Fitting a helical minibinder to a VapC9 PIN-like protein

The site on the VapC9 PIN-like domain-containing protein from Candidatus Lokiarchaeota archaeon posed a problem of mixed chemistry. Aromatic and aliphatic side chains lay among acidic and basic ones, so a binder had to cover greasy surface while leaving charged groups either paired or open to water.

Target sequence: MRCNIVVIDANFLFLPIQFKIDYLSEINYVLVGKNYFLIYKQIFDELESKRKRLHEISKFGRELNFAKVYLESNKKNYNLIYIDKIKQGSETTDQFLLSECLRLNKKHPNIFLATNDSQLRREASKANIRNVCLRQKKYLVIS

Starting sequence of the 80-residue minibinder: EEEIIEEIIDVLEGIIDYFFFELEALEKEERERKRDRRSRRRSRRSKRRKRLAEIILLILVKIYMVLMRALQRFRREQRQ

All structures and binding effects described here were computed and, however believable, have not been measured. Each mutant was made from the reference, meaning the best design up to that point, and compared with it. Substitutions always refer to the binder.

The first mutant combined Ile9Ala in helix 1 with Gln72Trp in helix 2, and its predicted binding was weaker. Alanine still touched target Lys20. Where glutamine had met target Glu26, tryptophan also reached Ile21, Lys138 and Tyr139 and hydrogen-bonded to the Lys20 backbone. Binder Met68 and Arg75 lost contacts, however, so the large ring may have gained its place at its neighbours' expense.

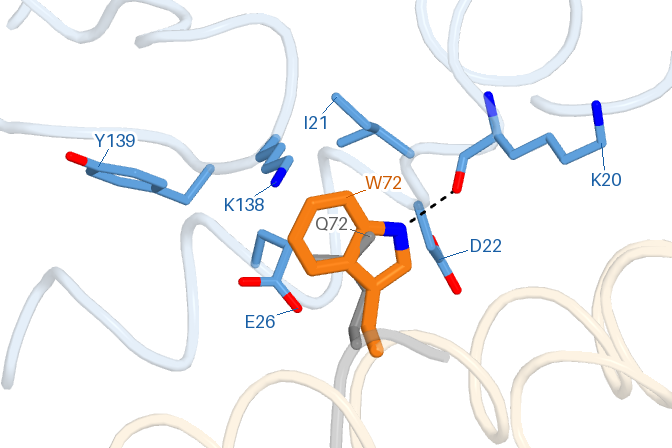
Gln72Trp is shown near target Lys20, Glu26 and Tyr139, with the old side chain gray, the new one orange and target residues blue. In every panel, a dashed line is a polar contact in that particular model; only those that persist from model to model count as bonds in the text.

Met68Leu, in helix 2, came out ahead in the prediction and became the reference. Leucine stayed against target Lys20, Ile21 and Asp22 but gave up Pro16, while binder Arg75 gained hydrogen bonds to the backbone of target Phe19 and Lys20. The shorter, less flexible side chain may have let the helix settle against this loop.

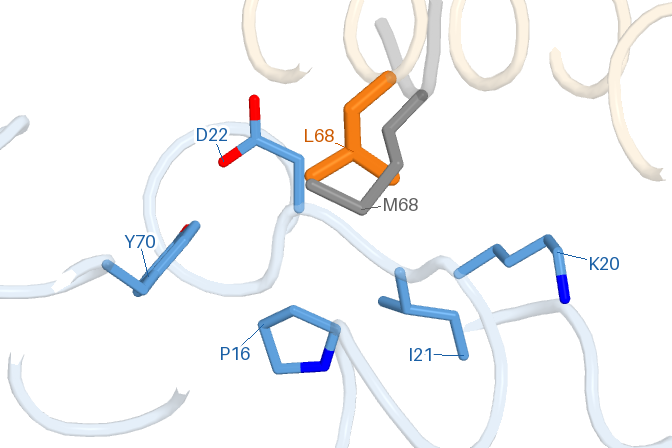
Met68Leu is shown beside target Pro16, Lys20, Ile21 and Asp22.

Phe20Tyr in helix 1, together with Met65Val in helix 2, gave a poorer predicted binder. Phenylalanine had rested on target Asn65, Phe66 and Val69. Tyrosine left the latter two and hydrogen-bonded to the backbone of target Gly61 and Arg62, while valine kept methionine's contact with target Tyr70. Trading hydrophobic cover for polar bonds may have been costly, though either substitution could have been responsible.

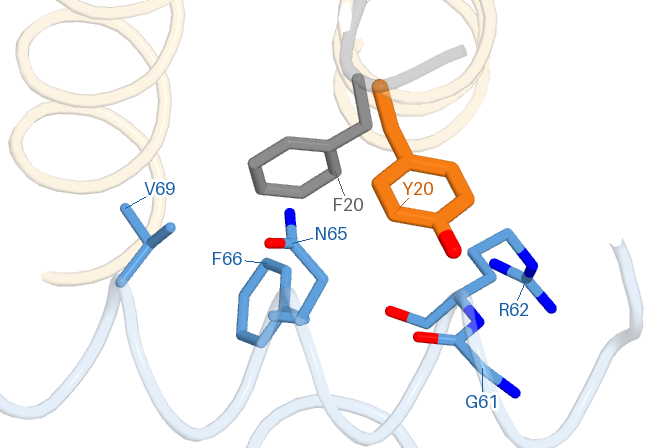
Phe20Tyr is shown with target Gly61, Arg62, Asn65, Phe66 and Val69.

With Arg76Val and Arg79Leu, near the end of helix 2, predicted binding was much weaker. Binder Arg76 had formed a salt bridge with target Glu26, hydrogen-bonded to Ser25 and leaned on Tyr29. Short, uncharged valine only grazed target Tyr139, which leucine touched as Arg79 had. The binder shifted, plausibly because it had lost a polar anchor.

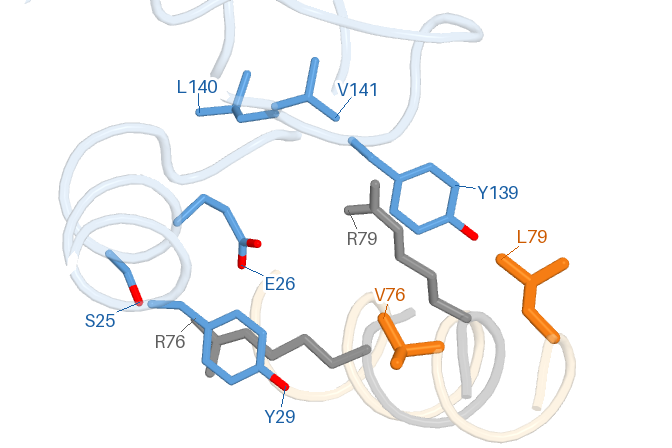
Arg76Val and Arg79Leu are shown with target Ser25, Glu26, Tyr29 and Tyr139.

Leu68Arg fell far behind in the prediction. Leucine had nestled against target Lys20, Ile21 and Asp22, but the mutant could not be placed reliably, leaving no new contacts to interpret. A long cationic side chain may have been hard to accommodate beside target Lys20.

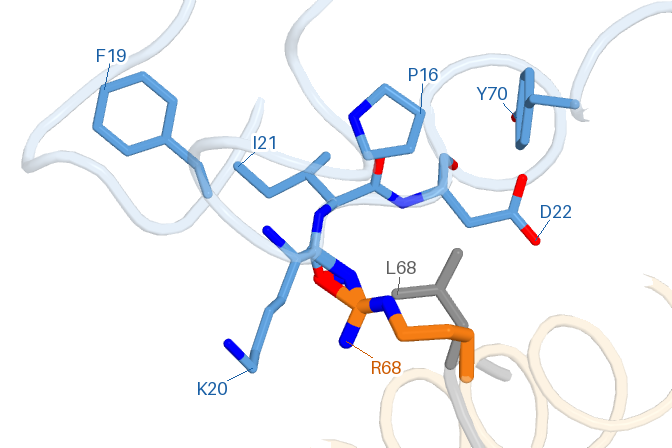
Leu68Arg is shown near target Phe19, Lys20, Ile21 and Asp22.

Pairing Leu23Ile in helix 1 with Leu68Asn produced a better predicted binder, and both were carried forward. Binder position 23 had no consistent target contact before or after, and asparagine kept only target Lys20 among leucine's partners. The binder moved, and its Glu13 and Glu24 formed salt bridges with target Lys20 and Arg62, respectively. A compact, neutral amide may have suited the charged loop, but neither substitution was tested alone.

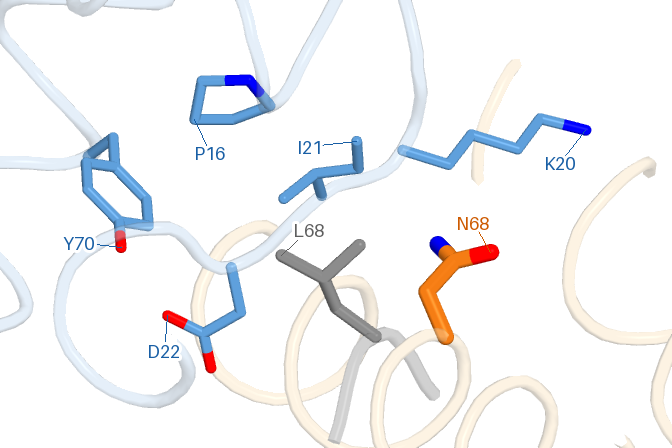
Leu68Asn is shown beside target Pro16, Lys20, Ile21 and Asp22.

Phe20Thr with Gln72Met left predicted binding about the same, and the reference stood. Threonine touched target Arg62 and Phe66 in place of the ring's Asn65, Phe66 and Val69. Methionine exchanged a hydrogen bond to the target Lys138 backbone for contact with Ile21 and Glu26. Gains and losses may have cancelled.

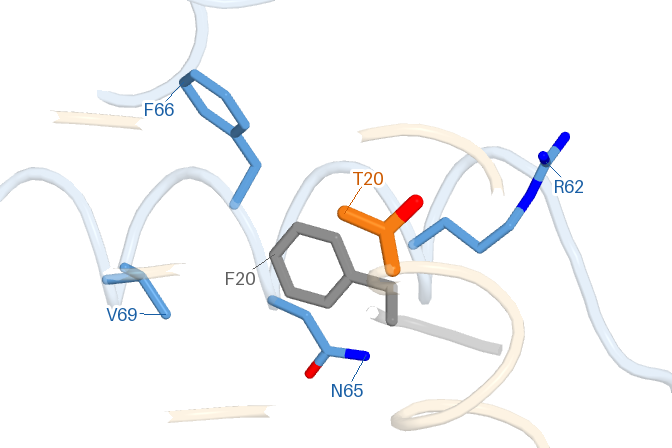
Phe20Thr is shown with target Arg62, Asn65, Phe66 and Val69.

Tyr64Trp, in helix 2, made a much poorer predicted binder. Tyrosine had lain against target Phe66, and tryptophan added Pro16 and Tyr70. Yet neighbouring binder Met65 lost its hold on target Pro16, Ile21 and Asp22. The larger ring probably competed for space that methionine had filled well, a reason to inspect the neighbours of any enlarged residue.

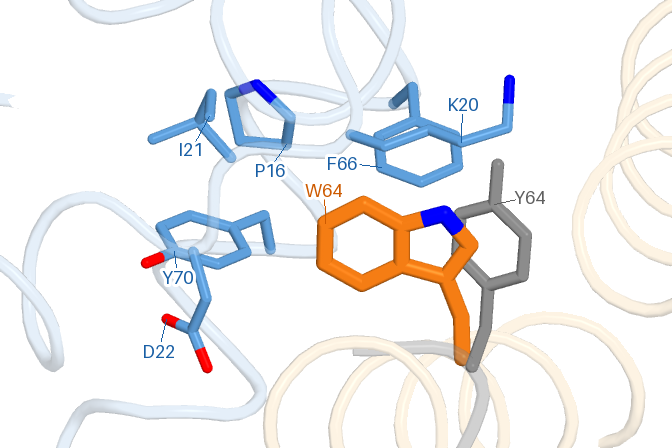
Tyr64Trp is shown among target Pro16, Phe66 and Tyr70.

The mutant carrying Val61Lys and Arg79Lys, both in helix 2, came out far behind in the prediction. Valine had sat against target Phe66, Val69 and Tyr70, whereas lysine kept only Val69. Binder Arg79 had been near the like charge of target Lys138, and its replacement touched Tyr139. The binder shifted, and bringing a charge onto the hydrophobic patch seemed the likelier cause of the decline.

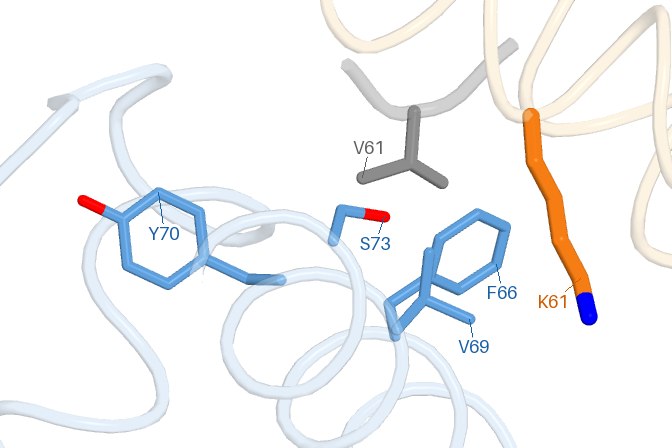
Val61Lys is shown facing target Phe66, Val69, Tyr70 and Ser73.

When Glu13Gln in helix 1 accompanied Tyr64Leu, predicted binding was far weaker. Neutral glutamine could not keep the salt bridge to target Lys20, and leucine lay against Lys20 instead of Phe66. In the altered pose, binder Ile16 and Phe20 also left target Phe66. Losing the charge pair, the aromatic contact or both could have explained the result.

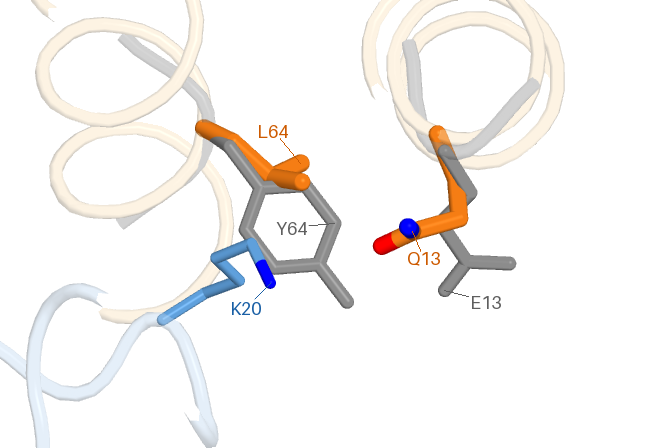
Tyr64Leu and Glu13Gln are shown near target Lys20, with the old binder laid onto the new pose.

Ile9Thr was a much poorer predicted binder. Isoleucine had only brushed target Lys20, while threonine hydrogen-bonded to it. Binder Asp10 also gained a salt bridge to that lysine, but binder Arg73 lost one to target Glu26. These contacts did not explain so large a decline.

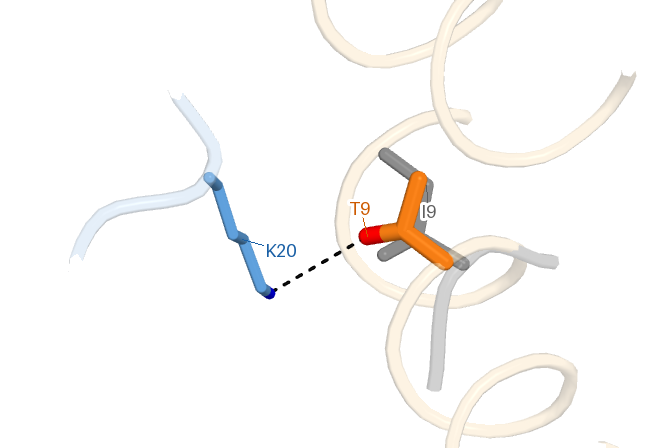
Ile9Thr is shown next to target Lys20.

Phe21Leu in helix 1, combined with Gln72Glu, finished about level in the prediction and was not kept. Leucine scarcely reached target Arg62, where phenylalanine had rested, and glutamate lost glutamine's hydrogen bond to the target Lys138 backbone. Neither original contact appeared essential.

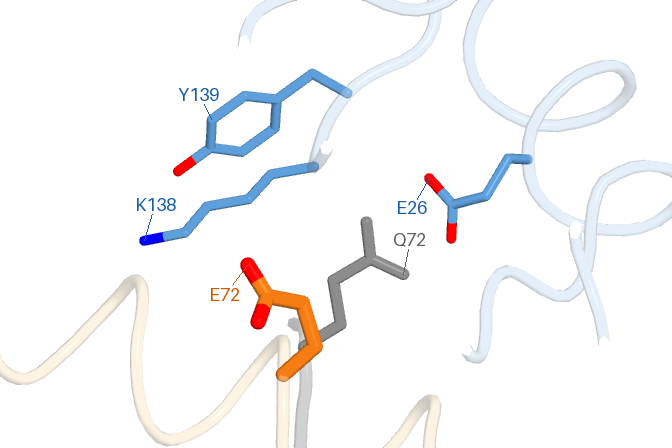
Gln72Glu is shown with target Glu26, Lys138 and Tyr139.

After Leu58Phe, in helix 2, predicted binding was much weaker. Both side chains met target Glu72 and Ser73, but the salt bridges from binder Glu24 to target Arg62 and from binder Arg73 to target Glu26 disappeared. The bulkier ring may have disturbed the fit elsewhere without finding new partners of its own.

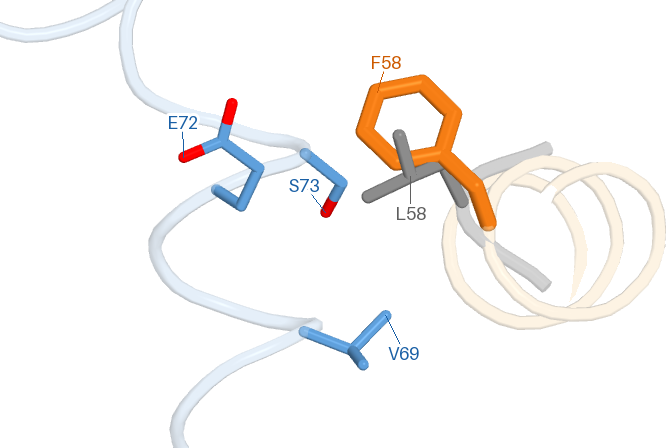
Leu58Phe is shown against target Val69, Glu72 and Ser73.

Glu24Asp in helix 1 and Arg69Lys in helix 2 together came out far behind in the prediction. Aspartate, a carbon shorter, lost the salt bridge to target Arg62. Lysine hydrogen-bonded to target Ser25 but dropped arginine's salt bridge to Asp22. Both substitutions preserved charge, which suggested that reach and geometry mattered too.

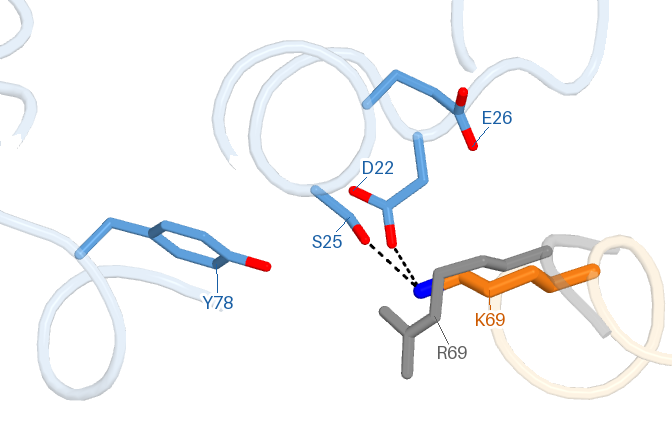
Arg69Lys is shown with target Asp22, Ser25, Glu26 and Tyr78.

Gln72Tyr left predicted binding essentially unchanged, so glutamine stayed. In place of the hydrogen bond to the target Lys138 backbone, tyrosine bonded to the Leu140 backbone and touched Ile21, Glu26, Lys138 and Tyr139. The cost of stripping water from charged neighbours may have offset the broader contact.

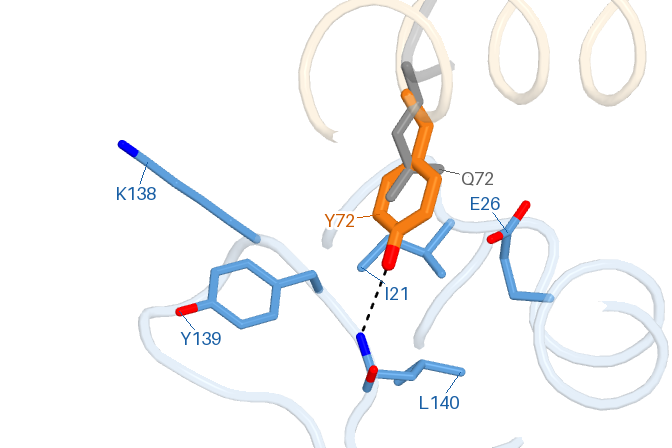
Gln72Tyr is shown among target Ile21, Glu26, Lys138, Tyr139 and Leu140.

With Ile9Leu, predicted binding was far weaker. Leucine engaged target Lys20 more fully than isoleucine had, but binder Glu24 lost target Arg62 and binder Met65 lost target Ile21. As with threonine, binder Asp10 paired with target Lys20. Drawing this end of helix 1 toward the lysine may have compromised more useful interactions elsewhere.

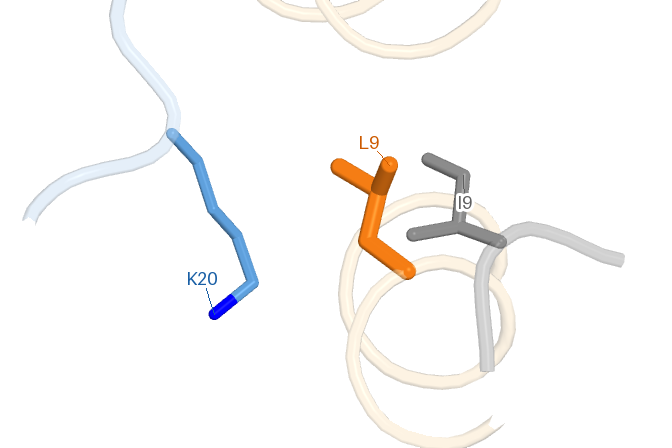
Ile9Leu is shown beside target Lys20.

Arg69Tyr with Gln72Asn came out ahead in the prediction and became the reference. Tyrosine gave up the salt bridge to target Asp22, kept contact with Ser25 and added Glu26. Asparagine hydrogen-bonded to the backbone of target Lys20 instead of Lys138. The ring may have compensated for the lost charge pair in a way lysine could not, though the two substitutions' contributions were not separated.

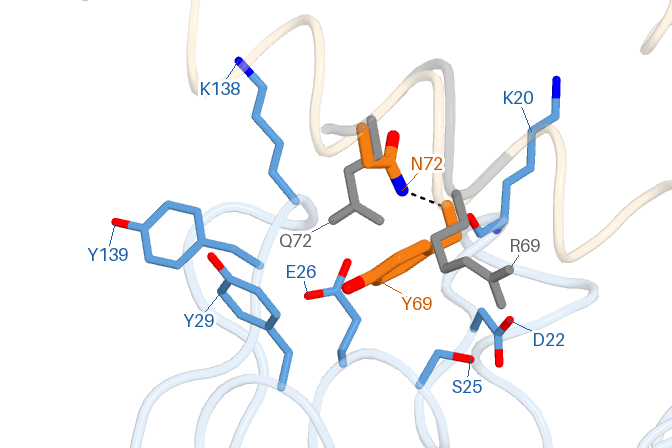
Arg69Tyr and Gln72Asn are shown with target Lys20, Asp22, Ser25, Glu26 and Lys138.

This mutant was the best overall and a far better predicted binder than the starting design, with a confidently modelled interface. It carried Leu23Ile, Met68Asn (by way of leucine), Arg69Tyr and Gln72Asn.

Final sequence: EEEIIEEIIDVLEGIIDYFFFEIEALEKEERERKRDRRSRRRSRRSKRRKRLAEIILLILVKIYMVLNYALNRFRREQRQ

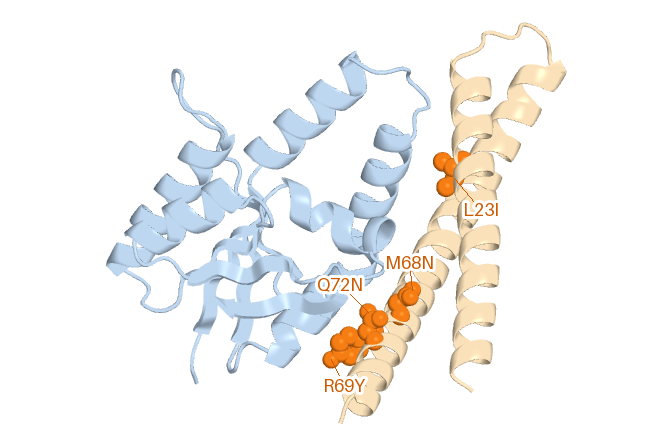
The final complex is shown with the target pale blue, the binder pale orange and the side chains that differ from the start as orange spheres.

The predictions favored hydrophobic cover for target Phe66, Val69 and Tyr70, supplied by binder Ile16, Phe20, Leu57, Leu58, Val61, Tyr64 and Met65. Fit appeared to matter more than bulk. Larger rings at binder positions 58 and 64 fared badly, as did paired substitutions that included lysine at 61 or leucine at 64, whereas threonine at 20 was tolerated in its pairing.

Around that patch, they favored charged side chains long enough to reach their partners: binder Glu13 to target Lys20, binder Asp17 and Glu24 to target Arg62, and binder Arg76 to target Glu26. They also favored a compact, neutral residue at binder position 68, tyrosine at 69 combined with asparagine at the fairly tolerant position 72, and isoleucine at 9 despite its slight contact. The changes to avoid were arginine at 68, shortening or neutralizing the charged residues at 13, 24 and 76 (each tested only in a pair), and adding local contacts at the expense of those already holding the interface together.